# A minibinder for the helical surface of Cse2

This site posed the problem of covering hydrophobic side chains surrounded by charge. An exposed phenylalanine, a leucine and a cysteine lay among several arginines, with an acidic N-terminal helix alongside. The target was the CRISPR-associated protein Cse2 from Marichromatium, and the binder had 64 residues.

Target sequence: MAKDTQSQDDDQMQEFRDLHARHAALPNGLQAELRRVDHPDTLRDCAGLYRLFPGVRPTDQQLRQAFLLPWCKEVESAQPLAQRCAEHIHERRIIQMARDTAPQDLIAFRRLLIHLHSQAPVGWLEVARLAQFWSDRCKRRFVEDFYLNLYSLDQGDAA

Starting binder: GLSPALQRRVISILRPALSIVGLDNDPESYLEMLRDQGFTEEEKEEIEAWVRANPDEIFRRVRQ

All structures and outcomes here were computed, and none was measured. Each round tested substitutions on the incumbent, the best design up to that point.

## Contacts from helices 1 and 2

Once I11E+R15D+M33V+R35M was introduced in round 1, the binder became weaker by prediction. In helix 1, E11 remained marginal, while D15 still lay against target T5 but lost the arginine's hydrogen bond to it. In helix 2, V33 kept contact with target F133, but M35 gave up the hydrogen bond to the backbone of target W134. New carboxylates near an acidic helix may have added to the cost.

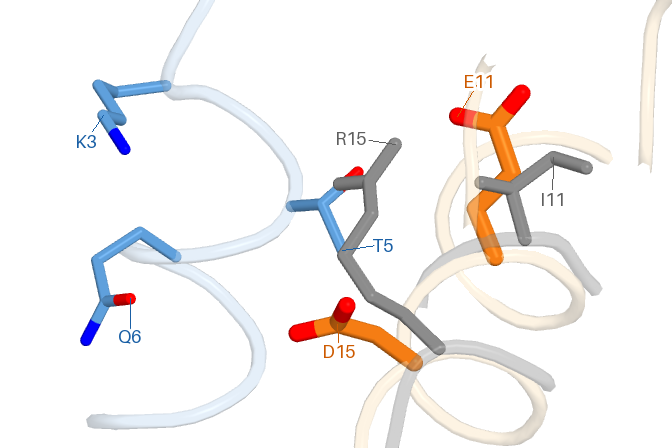
R15D and I11E near target K3, T5 and Q6, with old side chains gray, new ones orange and target residues blue. In every panel, a dashed line is a polar contact in that particular model; the description keeps to bonds found in a majority of the models.

In round 2, the modelled grip of the R9I+V21K+L23R+E32L variant loosened greatly, and no reliable complex emerged. Binder positions 9, 23 and 32 had only grazed the target, but V21, in the loop after helix 1, had rested on target F133, R137 and C138. Cations at 21 and 23 were plausibly repelled by the nearby arginines.

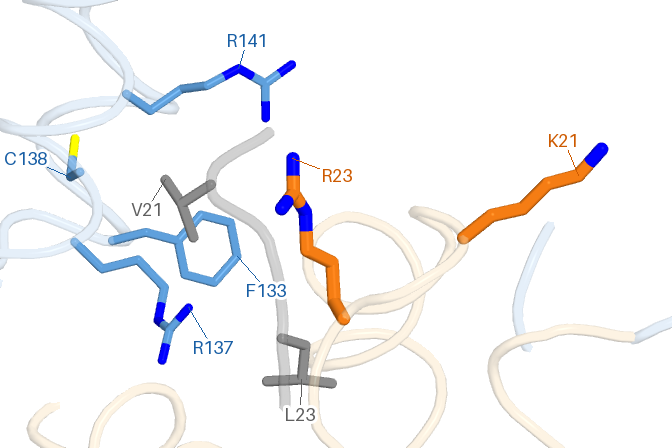
V21K and L23R, laid onto the earlier design's pose, with target F133, R137, C138 and R141.

Round 3 brought M33W+Q37N, which made predicted binding far worse and left the placement uncertain. Binder M33 had lain against target F133, and Q37 had hydrogen-bonded to target Q61 and Q132. Tryptophan may have been too bulky, or asparagine too short to reach.

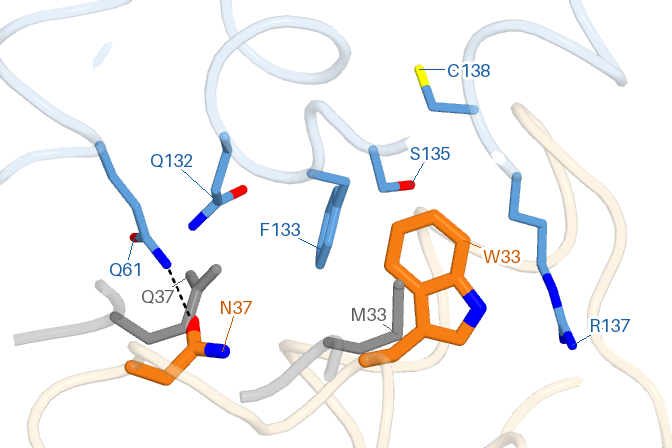
M33W and Q37N with target Q61, Q132 and F133.

With R35K+D36N in round 4, predicted recognition deteriorated sharply, again without a dependable pose. Although both substitutions look conservative, asparagine could not preserve binder D36's salt bridge to target R64, and lysine may not have reproduced R35's hydrogen bond to target W134.

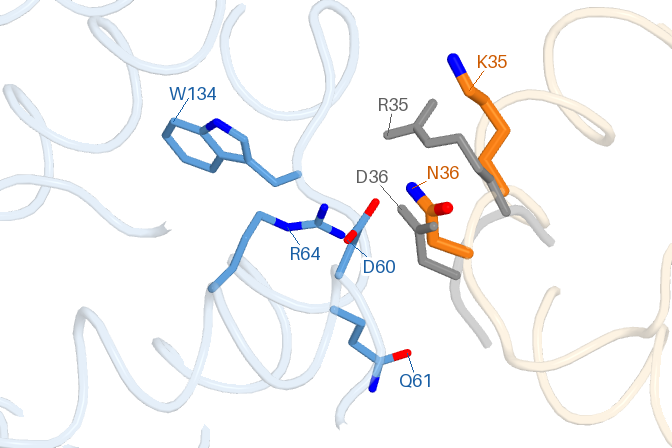
D36N and R35K with target D60, Q61, R64 and W134.

## The helix 1 face and the adjoining loop

The interface of I20F+R61A, in round 5, was predicted to be better than the incumbent's, and both substitutions were kept. Binder I20 had touched target R129 and F133 and made a backbone hydrogen bond to R141; F20 retained only R129. Binder position 61 stayed off the interface, while R15 gained contact with target A2. An aromatic ring can lie well against arginine, but the contacts did not clearly explain the gain.

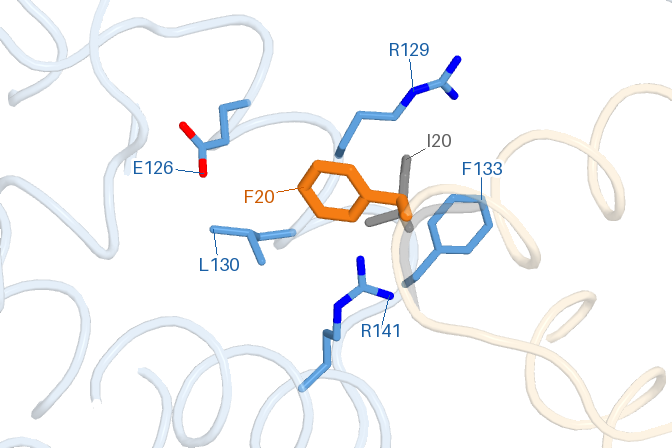
I20F with target R129, L130, F133 and R141.

In round 6, P16I+V21M appeared beneficial to predicted binding and was carried forward. Binder I16 kept proline's contacts with target R129 and F133 and added D9. The longer M21 still covered target F133 and C138 and reached R141, also bonding to it through the backbone. Binder R15 picked up target M1, although S12 lost its hydrogen bond to target Q8. Fuller hydrophobic coverage, or a more regular helix without proline, could account for the improvement.

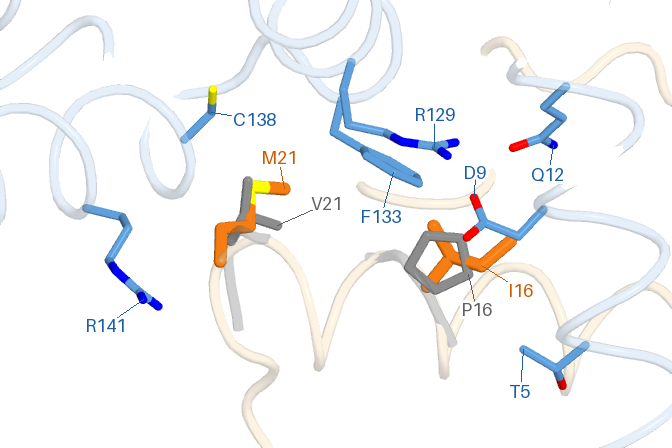
V21M and P16I with target D9, R129, F133, C138 and R141.

Once I11T+I13M+R15N+I16T was made in round 7, the binder was expected to be far weaker. Binder M13 preserved the contact with target F133, but T11 and N15 both lost target M1, and T16 lost D9. The shorter, polar side chains apparently reached less of the target's N-terminal helix.

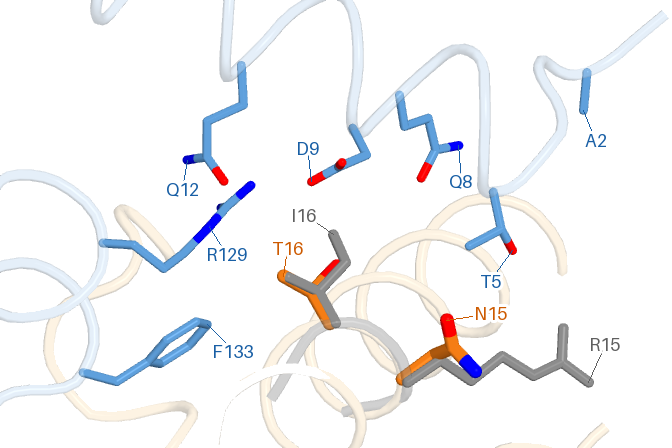
I16T and R15N with target T5, D9, R129 and F133.

The computed grip of the R8P+S12A+G22A+L23F variant loosened in round 8. Binder P8 forfeited a salt bridge to target D4, A12 a hydrogen bond to T5, and A22 a backbone hydrogen bond to R137. Binder F23 settled against target R137, and S29 and E32 formed polar contacts with it, but these evidently did not compensate.

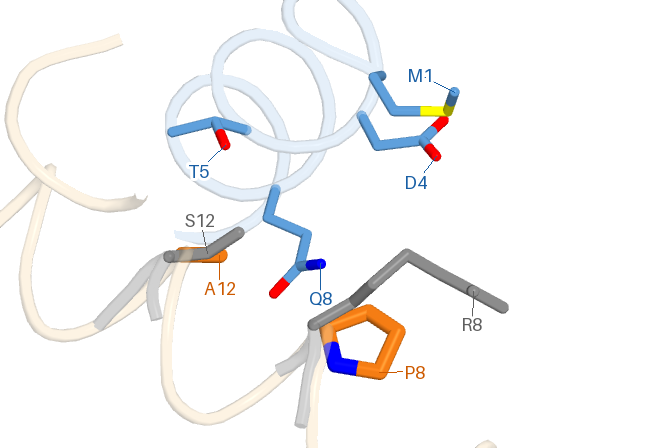
S12A and R8P with target M1, D4, T5 and Q8.

Round 9 tested R15E+F20M+E32V+R35Q, which greatly worsened predicted binding. Binder E15 hydrogen-bonded to target T5 but lost M1, Q35 lost target W134, and V32 drew back from S135. Binder M20 matched phenylalanine's contacts with target R129 and L130 and added a backbone bond to R141, while M21 lost its own bond to that arginine. As in round 1, binder R15 and R35 were removed together, so their contributions could not be separated.

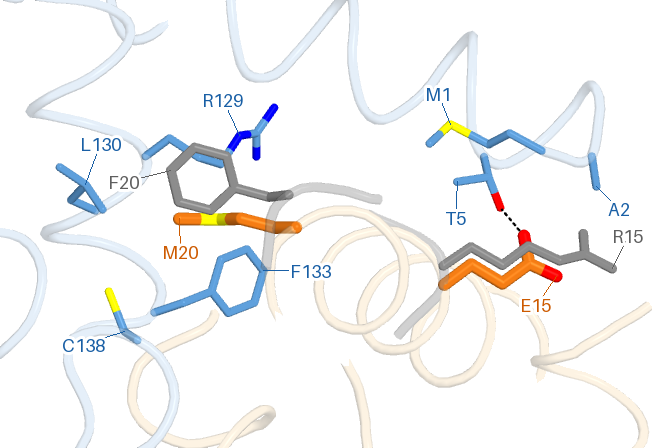
F20M and R15E with target M1, T5, R129 and L130.

When I16D+F20R+M21I+M33D was made in round 10, modelled recognition deteriorated severely and no convincing pose remained. These binder positions had covered target F133, L130 and C138. Three were now charged, and the cost of stripping water from them probably disfavored that patch.

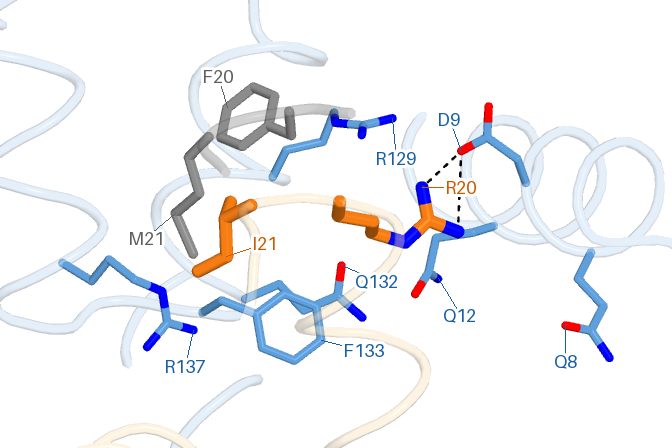
M21I and F20R with target R129, F133 and R137.

In round 11, the interface of R15V+M21E+G22W+R35V was predicted to be far poorer than the incumbent's. Binder E21 formed a salt bridge with target R141 but left F133 and C138, while W22 traded glycine's backbone bond to R137 for broad contact across the hydrophobic patch. The binder shifted, with I16 losing target D9 and R129, V15 losing M1 and V35 losing W134. Attractive local contacts seemed to come at the expense of the overall fit.

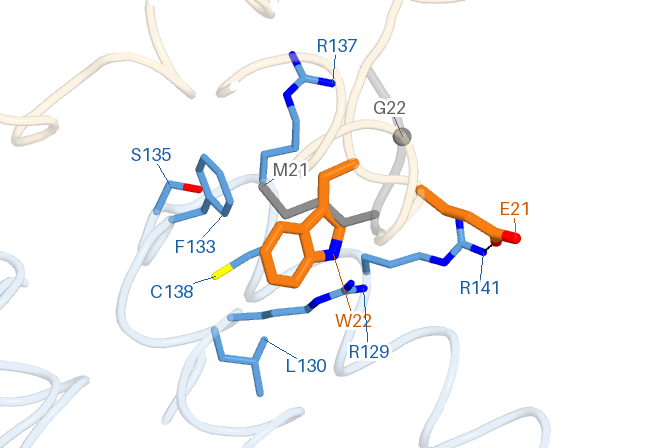
G22W and M21E with target L130, F133, R137, C138 and R141.

## The periphery of the interface

S19A+N25D+T40S+D56E appeared beneficial in the round 12 prediction and became the incumbent. None of these binder positions made steady contact before or after, and the only addition was binder Q37 against target F133. The effect was presumably indirect, perhaps through helix stability or a more negative charge facing the target's arginines.

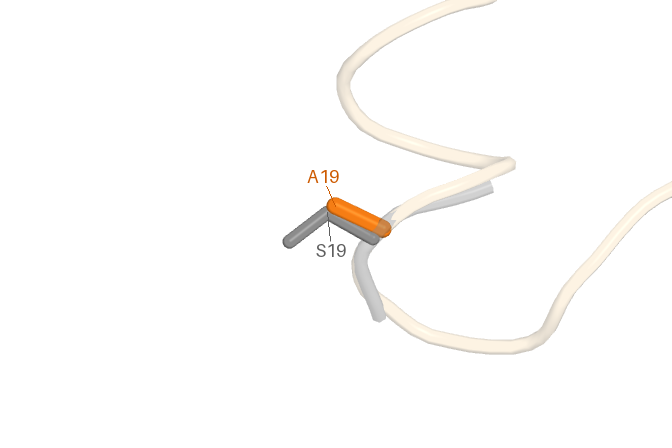
S19A, with no target residue close enough to be drawn.

Once E42D+W50F was introduced in round 13, predicted binding was about the same, and the incumbent stayed. Both positions lay in binder helix 3, clear of the target. Elsewhere, binder D24 gained a salt bridge to target R140 and D36 touched Q61, while Q37 lost F133.

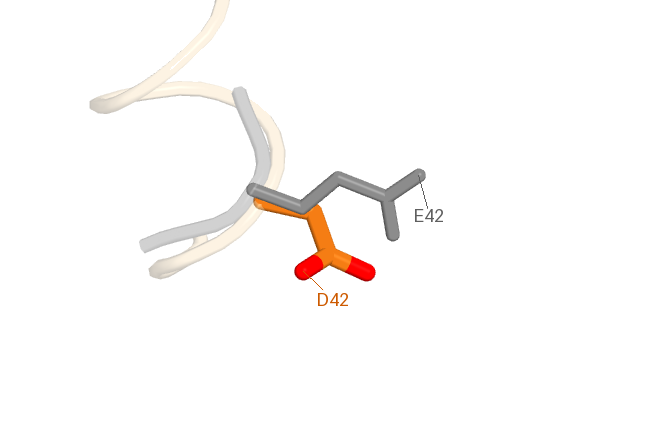
E42D, with no target residue near enough to be shown.

The modelled grip of the L23F+E32I variant loosened in round 14. Before and after, binder position 23 only brushed target R137 and position 32 only brushed S135, so the new hydrophobes bought no packing. Binder Q37 lost target F133, but it had done so without penalty in round 13. Removing an acid near the target's arginines may have mattered more.

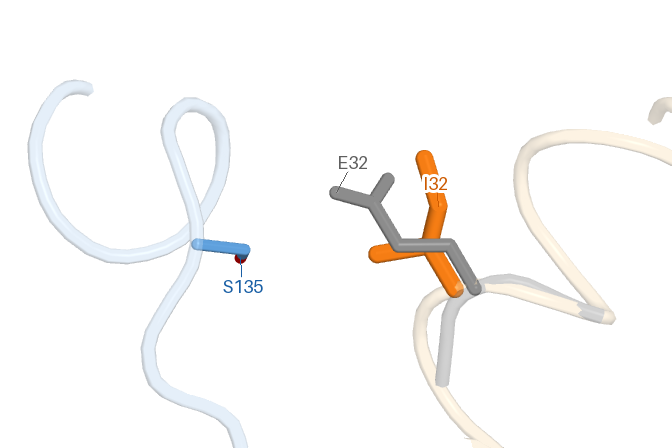
E32I beside target S135.

## The arginine rim and flanking contacts

Round 15 introduced R8T+M21W+L23E+R35H, which made predicted binding much worse and yielded no trustworthy complex. Binder positions 23 and 35 had been marginal in this incumbent. Threonine could not keep R8's salt bridge to target D4, and a rigid indole may not have fitted where M21 lay among target F133, R137, C138 and R141.

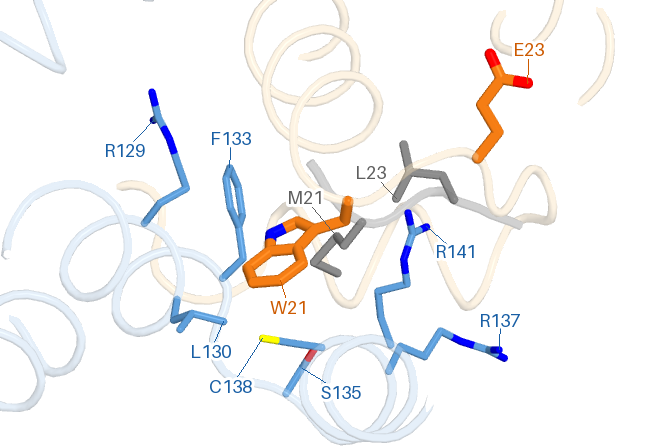
M21W and L23E with target F133, R137, C138 and R141.

With R8Q+F20L in round 16, computed recognition deteriorated markedly. Binder Q8 exchanged the salt bridge with target D4 for contact with A2. Binder L20 kept target R129 but swapped L130 for F133 and a backbone bond to R141, much like the original isoleucine. Either the lost charge or the lost ring could have been responsible.

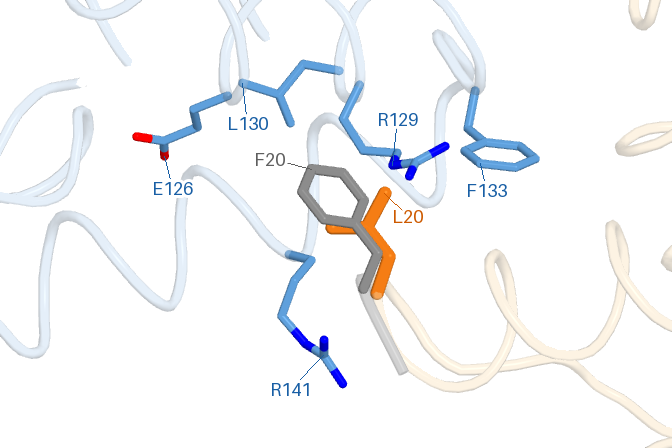
F20L with target R129, L130, F133 and R141.

The interface of D24E+A53N, in round 17, was predicted to be about equal to the incumbent's, and the pair was not adopted. Binder E24 maintained the salt bridge to target R137, suggesting that either acid could reach it. Position 53, in binder helix 3, remained out of contact.

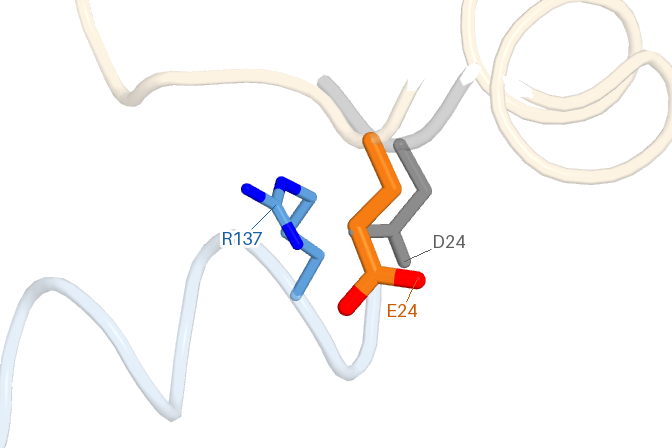
D24E beside target R137.

In round 18, I13Y+F20Q+L23W+Q37W appeared highly detrimental to predicted binding, with no reliable docking. Binder I13 and Q37 had both touched target F133, and L23 had skimmed R137. Large rings there may have crowded the surface, while tryptophan sacrificed Q37's amide bonding to target Q132 and glutamine put a polar group where F20 had met L130.

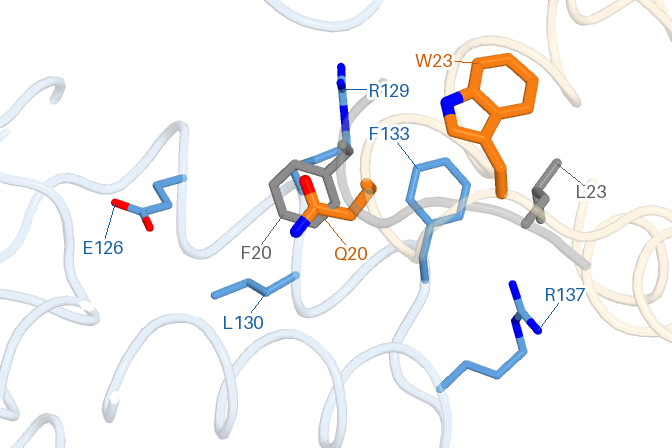
F20Q and L23W with target R129, L130, F133 and R137.

## What this surface asks of a binder

The best design came from round 12 and carried P16I+S19A+I20F+V21M+N25D+T40S+D56E+R61A. It was predicted to bind far better than the starting design, with a confidently modelled interface.

Final binder: GLSPALQRRVISILRIALAFMGLDDDPESYLEMLRDQGFSEEEKEEIEAWVRANPEEIFRAVRQ

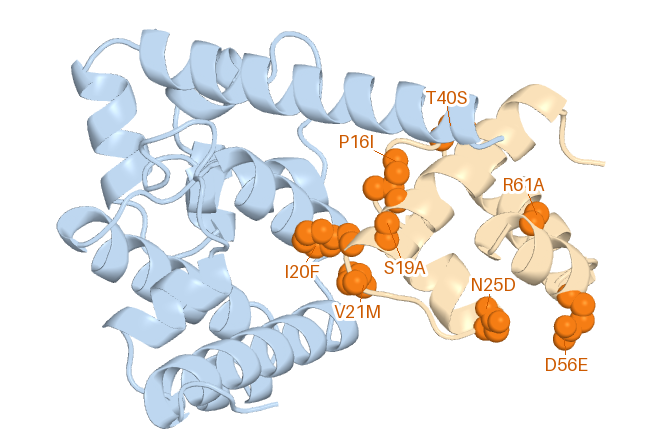
The whole final complex, with the target pale blue, the binder pale orange and side chains that differ from the start as orange spheres.

Because substitutions always came in groups, the preferences at single positions are inferences. The predictions favored a hydrophobic cover for target F133, built from binder I13, I16, A17, M21 and M33, with an aromatic F20 against target R129 and L130.

Around that core, they favored long, basic side chains at binder positions 8 and 15, facing target D4, M1 and T5, and a hydroxyl at 12 for T5. They also favored binder G22 and either acid at 24 beside target R137, an aspartate at 36 for target R64, and a glutamine at 37 for target Q132.

The predictions disfavored variants that put charge into the hydrophobic cover, brought cations toward the arginine rim, or removed binder R8, R15, R35 or E32. Every variant that introduced tryptophan at the interface also fared badly, suggesting that this surface calls for a close fit more than for added bulk.